User: The target is a DUF2314 domain-containing protein from Candidatus Magasanikbacteria: MSIPSFQNDHFELNDGEAIHQESPTTFYMPPIEARKNLKAGDLVKLIFRMKEKSSDEISVERMWVIVDRKEGEEYVGKLDNDPVGDVYLKAGDEVRFEPRHVIQIDKK

The starting nanobody, numbered sequentially, is: QVQLVESGGGLVQAGGSLRLSCAASGFTYPIDVMAWYRQAPGKEREWVAAISTFDGRTKYADSVKGRFTISRDNAKNTVYLQMNSLKPEDTAVYYCYVYSKGEYWGQGTQVTVSA

Modelled complex:
């Protein structure tokens, strides 16, 4: 399992650090230390870009993921809720991500 | 406390128009998605339209594309569904939906389209 990308997957994640660099006064990011120190059971918000089933359009949603574990510099978690609309991703699907993808944290 | 207040439902002749509104208040976490679902008698609830709050992008079920428009008043956390060219098949209870670290549903508003 790898960081999701459209090359291999029906979805990918936006890089929150890159978005923050483009719009530093309007796009919030949690501190890097918090993003690197996530534990199992923490909730994180990621930005999902998803291929639609019946069109060439990309659906973009900010959704929560429950952290399961850390593997090296990456995290594995599970999507907490179904996306809205006609996409393949579902609640419970595994998501691998990095600190750069984390735009909000809700600690347990 | 969280409230979703729906309005705008009613009876209309086929070919007519209605505009639904849903005012959202009391949310502690940012609202990420606002949407409309509907449920006709004897059928499962189905998604109709959605709007993403961070970029305003919209998406629609195939059955309503070109006829329905979802929009949002950013200042008031209010979502609208403009329904044009209504058909008897659009008859249903329409539910406001909000995603904000969890799912929230309105009580529903009846839309009835007569021939």
């Amino acid at each position: 399992m790898s960081i999701p990308s459209f090359q291999n997957d029906h979805f990918e994640l936006n890089d929150g650090e890159a978005i923050h660099q483009e719009s530093p006064t309007t796009f919030y990011m949690p501190p890097i230390e918090a993003r690197k120190n996530l534990k199992a059971g923490d909730l994180v918000k990621l930005i999902f870009r998803m291929k639609e089933k019946s069109s060439d359009e990309i659906s973009v949603e900010r959704m929560w993921v429950i952290v399961d574990r850390k593997e090296g510099e990456e995290y594995v978690g599970k999507l907490d809720n179904d996306p809205v609309g006609d996409v393949y991703l579902k609640a419970g699907d595994e998501v691998r991500f990095e600190p750069r993808h984390v735009i909000q944290i809700d600690k347990k | 406390q969280v409230q979703l207040v729906e309005s705008g439902g009613g009876l209309v002749q086929a070919g007519g128009s209605l505009r639904l509104s849903c005012a959202a208040s009391g949310f502690t976490y940012p609202i990420d998605v606002m949407a409309w679902y509907r449920q006709a008698p004897g059928k499962e609830r189905e998604w109709v339209a959605a709007i993403s709050t961070f970029d305003g992008r919209t998406k629609y079920a195939d059955s309503v594309k070109g006829r329905f428009t979802i929009s949002r008043d950013n200042a008031k956390n209010t979502v609208y569904l403009q329904m044009n060219s209504l058909k008897p098949e659009d008859t249903a209870v329409y539910y406001c939906y909000v995603y904000s670290k969890g799912e929230y549903w309105g009580q529903g508003t009846q839309v009835t389209v007569s021939a």

Reply: All structures and outcomes here come from a prediction model, so real binding may differ.

User: Is it true that D32S+K59M+G102A would leave binding unaffected?

Reply: No, predicted binding drops sharply, and the binder finds no reliable position. Its Asp32 and Lys59 originally form salt bridges with target Lys45 and Glu61, while Gly102 makes no steady contact. Losing those charges may explain it. The starting design remains the template, meaning the best so far.

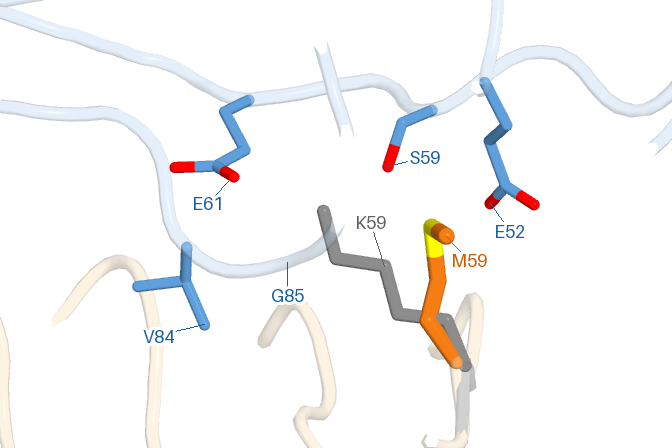
K59M, overlaid on the template's pose, near target Ser59, Glu61 and Val84 (old side chain gray, new orange, target blue). Here and below, any dashes link polar atoms that lie close in one sampled model; some don't hold up in repeat predictions, and the text doesn't count them.

User: Claim: G102T is a better binder than the template. Agree or disagree?

Reply: Agree, it is predicted to bind better and becomes the template. Unlike glycine, Thr102 in CDR3 grazes target Asn81, though binder Lys101 packs less on target Asp106. That hardly explains the gain; threonine might stiffen the loop.

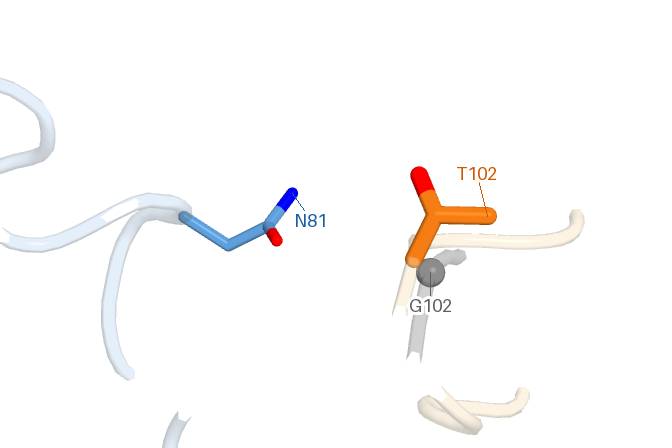
G102T beside target Asn81.

User: What's D32N+K101M+E103S likely to do to binding?

Reply: Likely diminish it greatly, with no dependable modelled pose, so it is discarded. Binder Asp32 and Lys101 lose the charges that pair with target Lys45 and Asp106, and Glu103, which rests on target Asn81, shrinks. Any could be responsible.

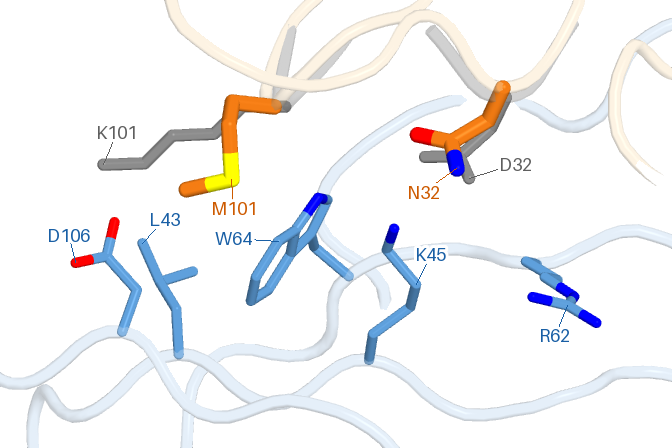
K101M and D32N, overlaid on the template's pose, near target Lys45, Trp64 and Asp106.

User: Would F54W+E103Q leave binding unaffected?

Reply: No, predicted binding rises, and both substitutions are kept. Binder Trp54 in CDR2 and Gln103 in CDR3 still lie against target Arg62 and Asn81, respectively. A broader ring may suit arginine's flat, charged end. Binder Lys59 also gains a salt bridge to target Glu57, and binder Asp62 a hydrogen bond to target Ser54.

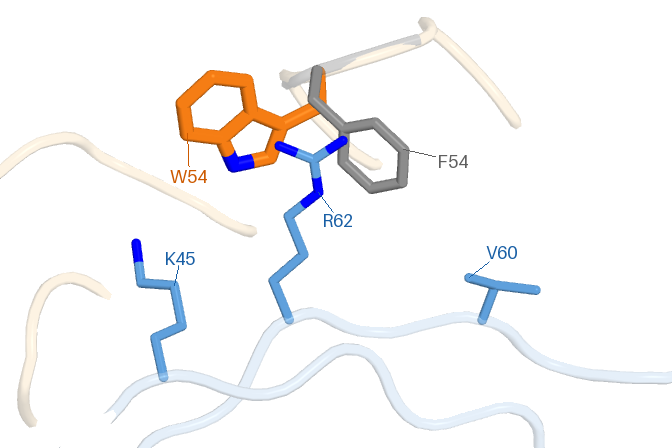
F54W near target Val60 and Arg62.

User: Claim: Y97K beats the template. Agree?

Reply: Disagree; it is predicted to bind far worse, without a reliable pose, and is dropped. Binder Tyr97 in CDR3 covers target Val84, and a flexible, charged lysine probably cannot replace that nonpolar surface.

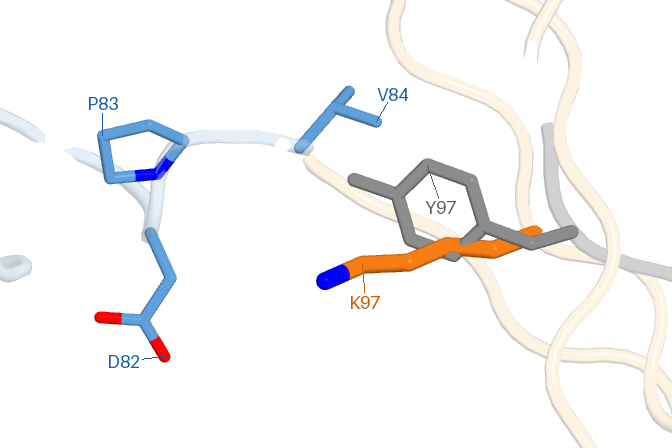
Y97K near target Asp82, Pro83 and Val84.

User: What's P30E likely to do?

Reply: Likely enhance binding in the model, so it joins the template. Binder Pro30 in CDR1 has no steady contact, whereas glutamate forms a salt bridge with target Lys45, plausibly reinforcing binder Asp32. Binder Lys59 also trades target Glu52 and Glu57 for Ser59, Glu61 and the Val84 backbone.

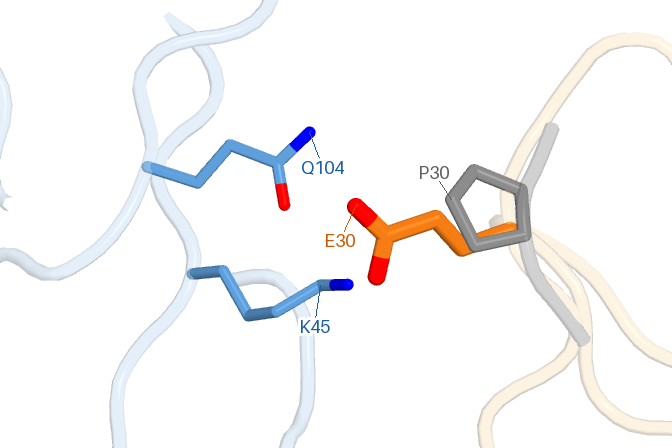
P30E near target Lys45 and Gln104.

User: Is it true that Y29F would leave binding unaffected?

Reply: Yes, essentially unaffected in the prediction, so Tyr29 stays. Without the hydroxyl, this CDR1 residue loses its hydrogen bond to target Asp106 and only brushes it, suggesting that bond contributes little.

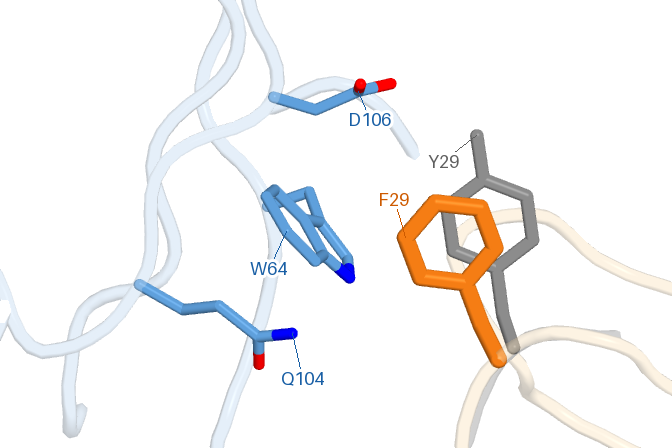
Y29F near target Trp64, Gln104 and Asp106.

User: Claim: E30Y+Y97V+T102G binds better. Agree or disagree?

Reply: Disagree; predicted binding is far worse, and the template stands. Binder position 30 loses its salt bridge to target Lys45, and Val97 falls short of target Val84, while Gly102 still grazes target Asn81. Binder Tyr99 shifts from target Met63 and the Trp64 backbone toward Val84. The substitutions' separate effects are unclear.

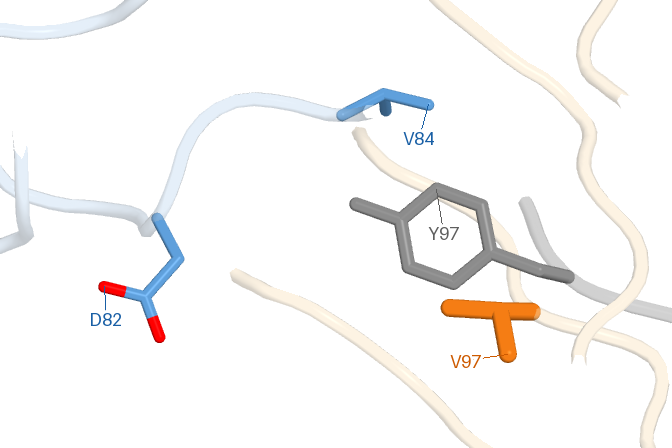
Y97V near target Asp82 and Val84.

User: What's Y29D+S52N+R57D likely to do?

Reply: Likely enhance computed binding, and all three carry forward. In CDR2, Asn52 gains a hydrogen bond to the target's Val60 backbone, while Asp57 gives up arginine's faint contacts with target Ile58 and Val60. Binder Asp29 replaces tyrosine's hydrogen bond with a like charge near target Asp106, which the other changes may outweigh. At target Val84, binder Tyr37 arrives as Trp47 and Lys59 withdraw.

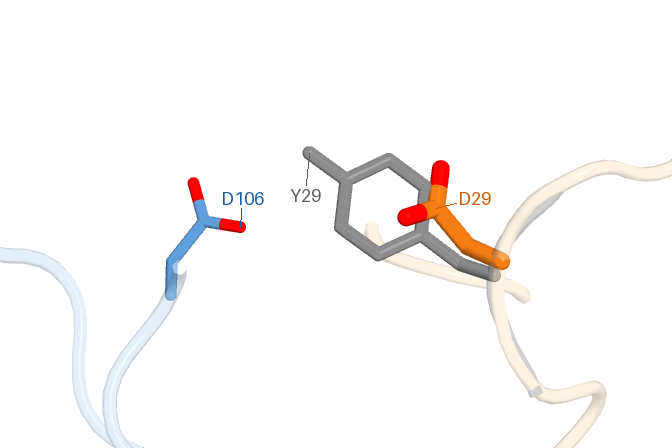
Y29D beside target Asp106.

User: Would K59F leave binding unaffected?

Reply: No, predicted binding drops, so Lys59 stays. This CDR2 lysine now only skims target Ser59, whereas phenylalanine packs against target Glu61, Val84 and Gly85. Despite the added contact, this acidic area may prefer a positive charge.

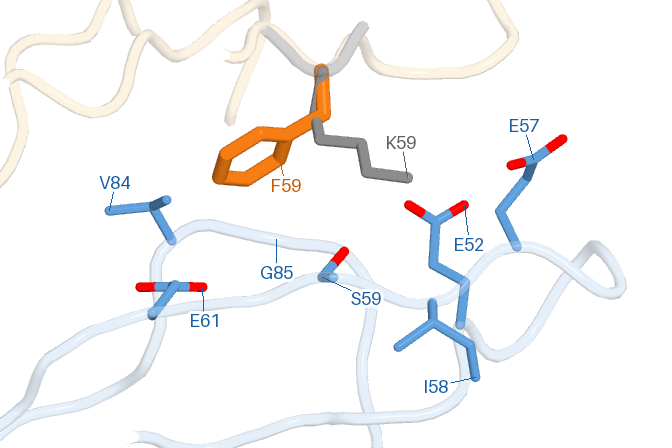
K59F near target Ser59, Glu61, Val84 and Gly85.

User: Claim: W54F+Q103K improves on the template. Agree?

Reply: Disagree; it is expected to bind far worse and is discarded. Binder Trp54 spans target Val60, Glu61 and Arg62, but phenylalanine reaches only Arg62. Binder Lys103 also loses most of glutamine's contact with target Asn81. Either loss could matter.

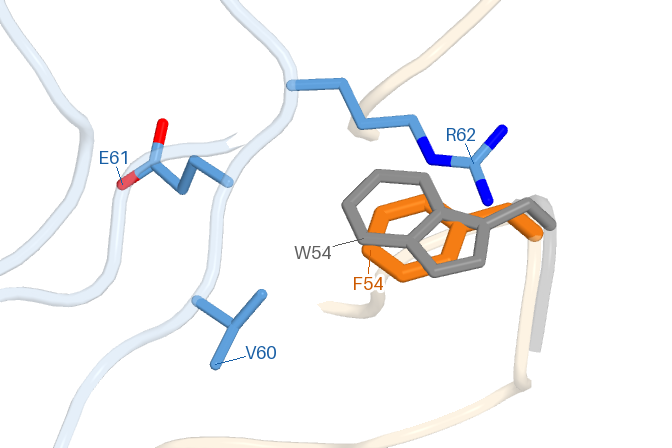
W54F near target Val60, Glu61 and Arg62.

User: What's Y97S likely to do?

Reply: Likely diminish predicted binding greatly, so Tyr97 stays. Serine does not reach target Val84, and binder Tyr37 loses it too. As in the variant with Val97, binder Tyr99 leaves target Met63 and the Trp64 backbone for Val84, suggesting that Tyr97's ring also holds its neighbors in place.

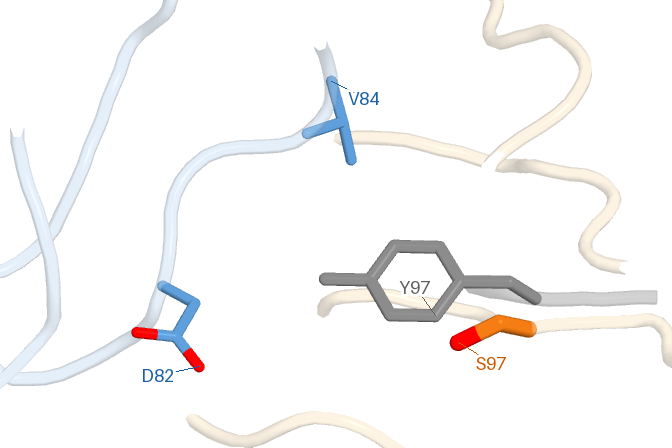
Y97S near target Asp82 and Val84.

User: Is it true that Y99R+K101N+Q103D would leave binding unaffected?

Reply: No, modelled binding drops, and none is kept. In CDR3, Arg99 gains a salt bridge with target Glu61 and backbone hydrogen bonds, but loses tyrosine's hold on target Trp64. Asn101 gives up lysine's salt bridge to target Asp106, while Asp103 hydrogen-bonds to target Asn81. The new polar contacts apparently fail to compensate.

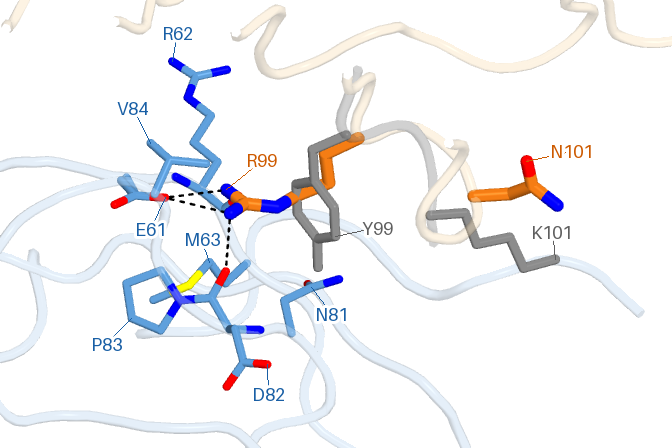
Y99R and K101N, with target Glu61, Arg62, Met63 and Asn81.

User: Claim: K59R is the better binder. Agree or disagree?

Reply: Disagree; it is predicted to be about equal, so the template is unchanged. Binder Arg59 adds a salt bridge to target Glu61 and a hydrogen bond to the Val84 backbone, but binder Tyr37 loses Val84. Retaining the charge may be why arginine fares better than phenylalanine.

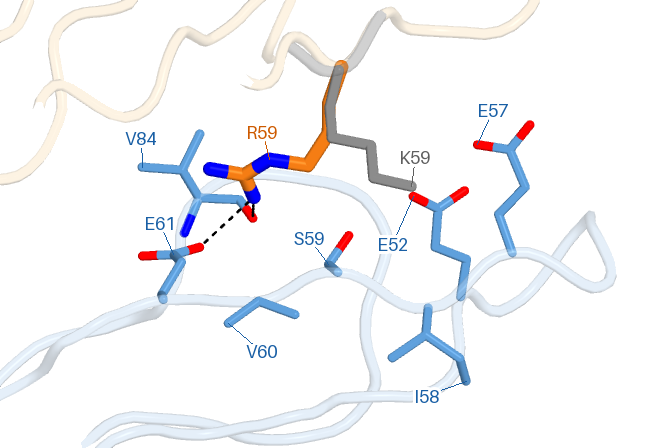
K59R near target Ser59, Glu61 and Val84.

User: What's D32Q+K101R likely to do?

Reply: Likely diminish binding greatly in the model, so both are dropped. Binder Gln32 hydrogen-bonds to target Lys45 instead of forming a salt bridge, while Arg101 keeps lysine's contact with target Leu43 and salt bridge to Asp106. The lost negative charge is the likelier cause, though arginine's bulk could contribute.

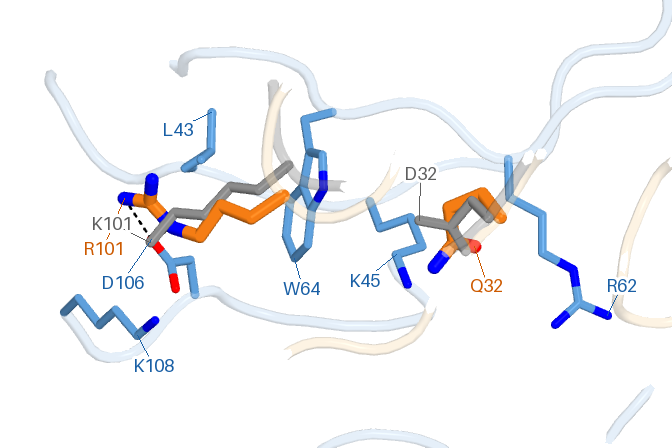
K101R and D32Q near target Leu43, Lys45 and Asp106.

User: Would N52Y+W54Y leave binding unaffected?

Reply: Yes, predicted binding is essentially unchanged, and the template stays. Binder Tyr52 trades asparagine's hydrogen bond to the target's Val60 backbone for packing on Glu61 and Val84. That may offset the narrower reach of binder Tyr54, which retains only target Arg62.

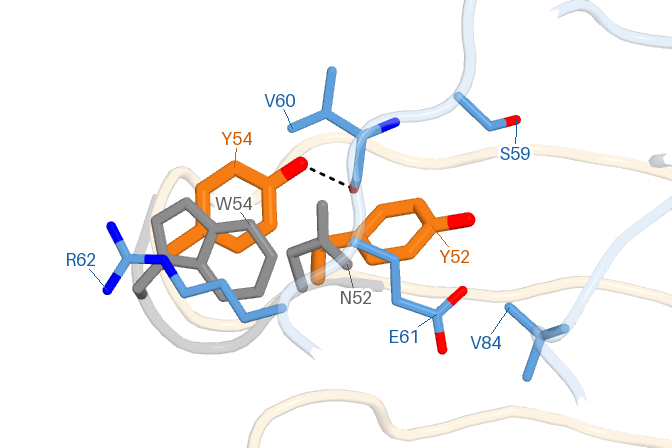
W54Y and N52Y near target Val60, Glu61, Arg62 and Val84.

User: Claim: V33E+K101V beats the template. Agree?

Reply: Disagree; predicted binding is far worse, with no settled pose, so neither is kept. Binder Val33 in CDR1 rests on target Val84, where a charge probably fits poorly, and Val101 cannot reproduce lysine's salt bridge with target Asp106.

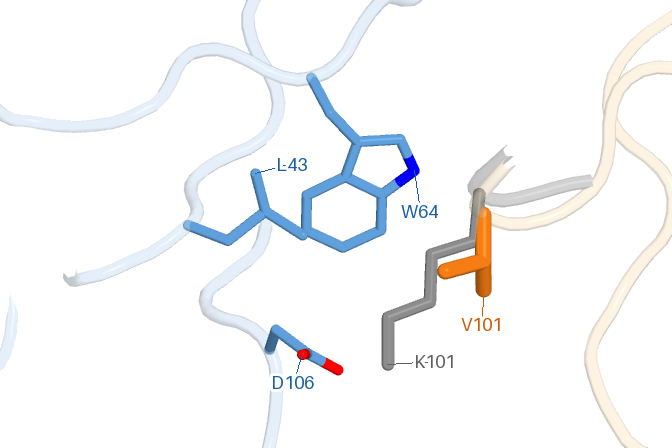
K101V, overlaid on the template's pose, near target Leu43, Trp64 and Asp106.

User: What's A50G likely to do?

Reply: Likely diminish computed binding greatly, so Ala50 stays. Its methyl group in CDR2 touches target Val84. With glycine that contact disappears, as does binder Tyr37's, perhaps because the pocket around the valine loosens.

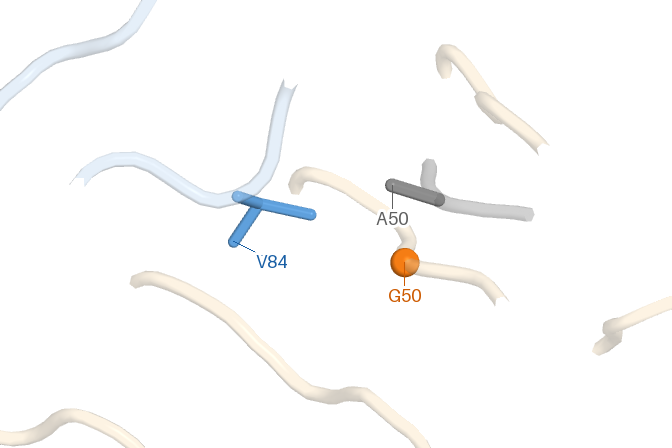
A50G beside target Val84.

User: Which design is best overall, and what does this target want?

Reply: The best carries Y29D+P30E+S52N+F54W+R57D+G102T+E103Q and is predicted to bind far better than the start, with a confidently modelled interface: QVQLVESGGGLVQAGGSLRLSCAASGFTDEIDVMAWYRQAPGKEREWVAAINTWDGDTKYADSVKGRFTISRDNAKNTVYLQMNSLKPEDTAVYYCYVYSKTQYWGQGTQVTVSA

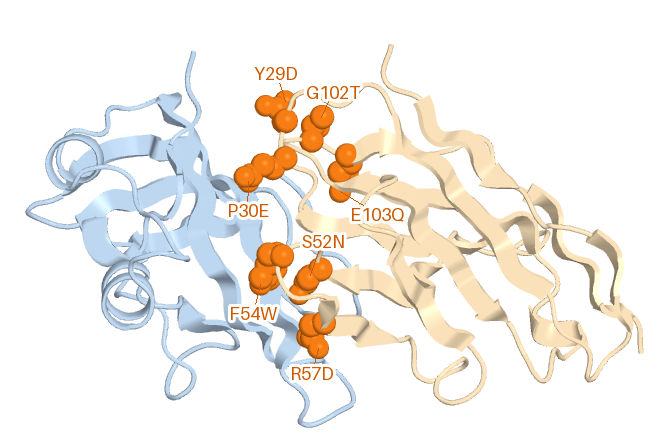
The final complex, with the target pale blue, the binder pale orange and changed side chains as orange spheres.

The predictions favor a snug nonpolar pocket around target Val84, built from binder Val33, Tyr37, Ala50 and Tyr97. They also favor complementary charges: binder Glu30 and Asp32 facing target Lys45, Lys101 facing target Asp106, and lysine or arginine at binder position 59.

Aromatic rings appear to suit the nearby strand, with binder Trp54 across target Val60 to Arg62 and Tyr99 against target Met63 and Trp64. Binder Asn52 hydrogen-bonds to that strand's backbone, and Thr102 and Gln103 sit by target Asn81. Binder position 29 seems tolerant. The support for Asp32, Val33, Asn52, Trp54, Tyr99, Lys101 and Gln103 is less direct, since they change only in combinations.

The predictions argue against shrinking or charging the pocket residues, neutralizing the salt bridges, or adding contact at the expense of suitable chemistry.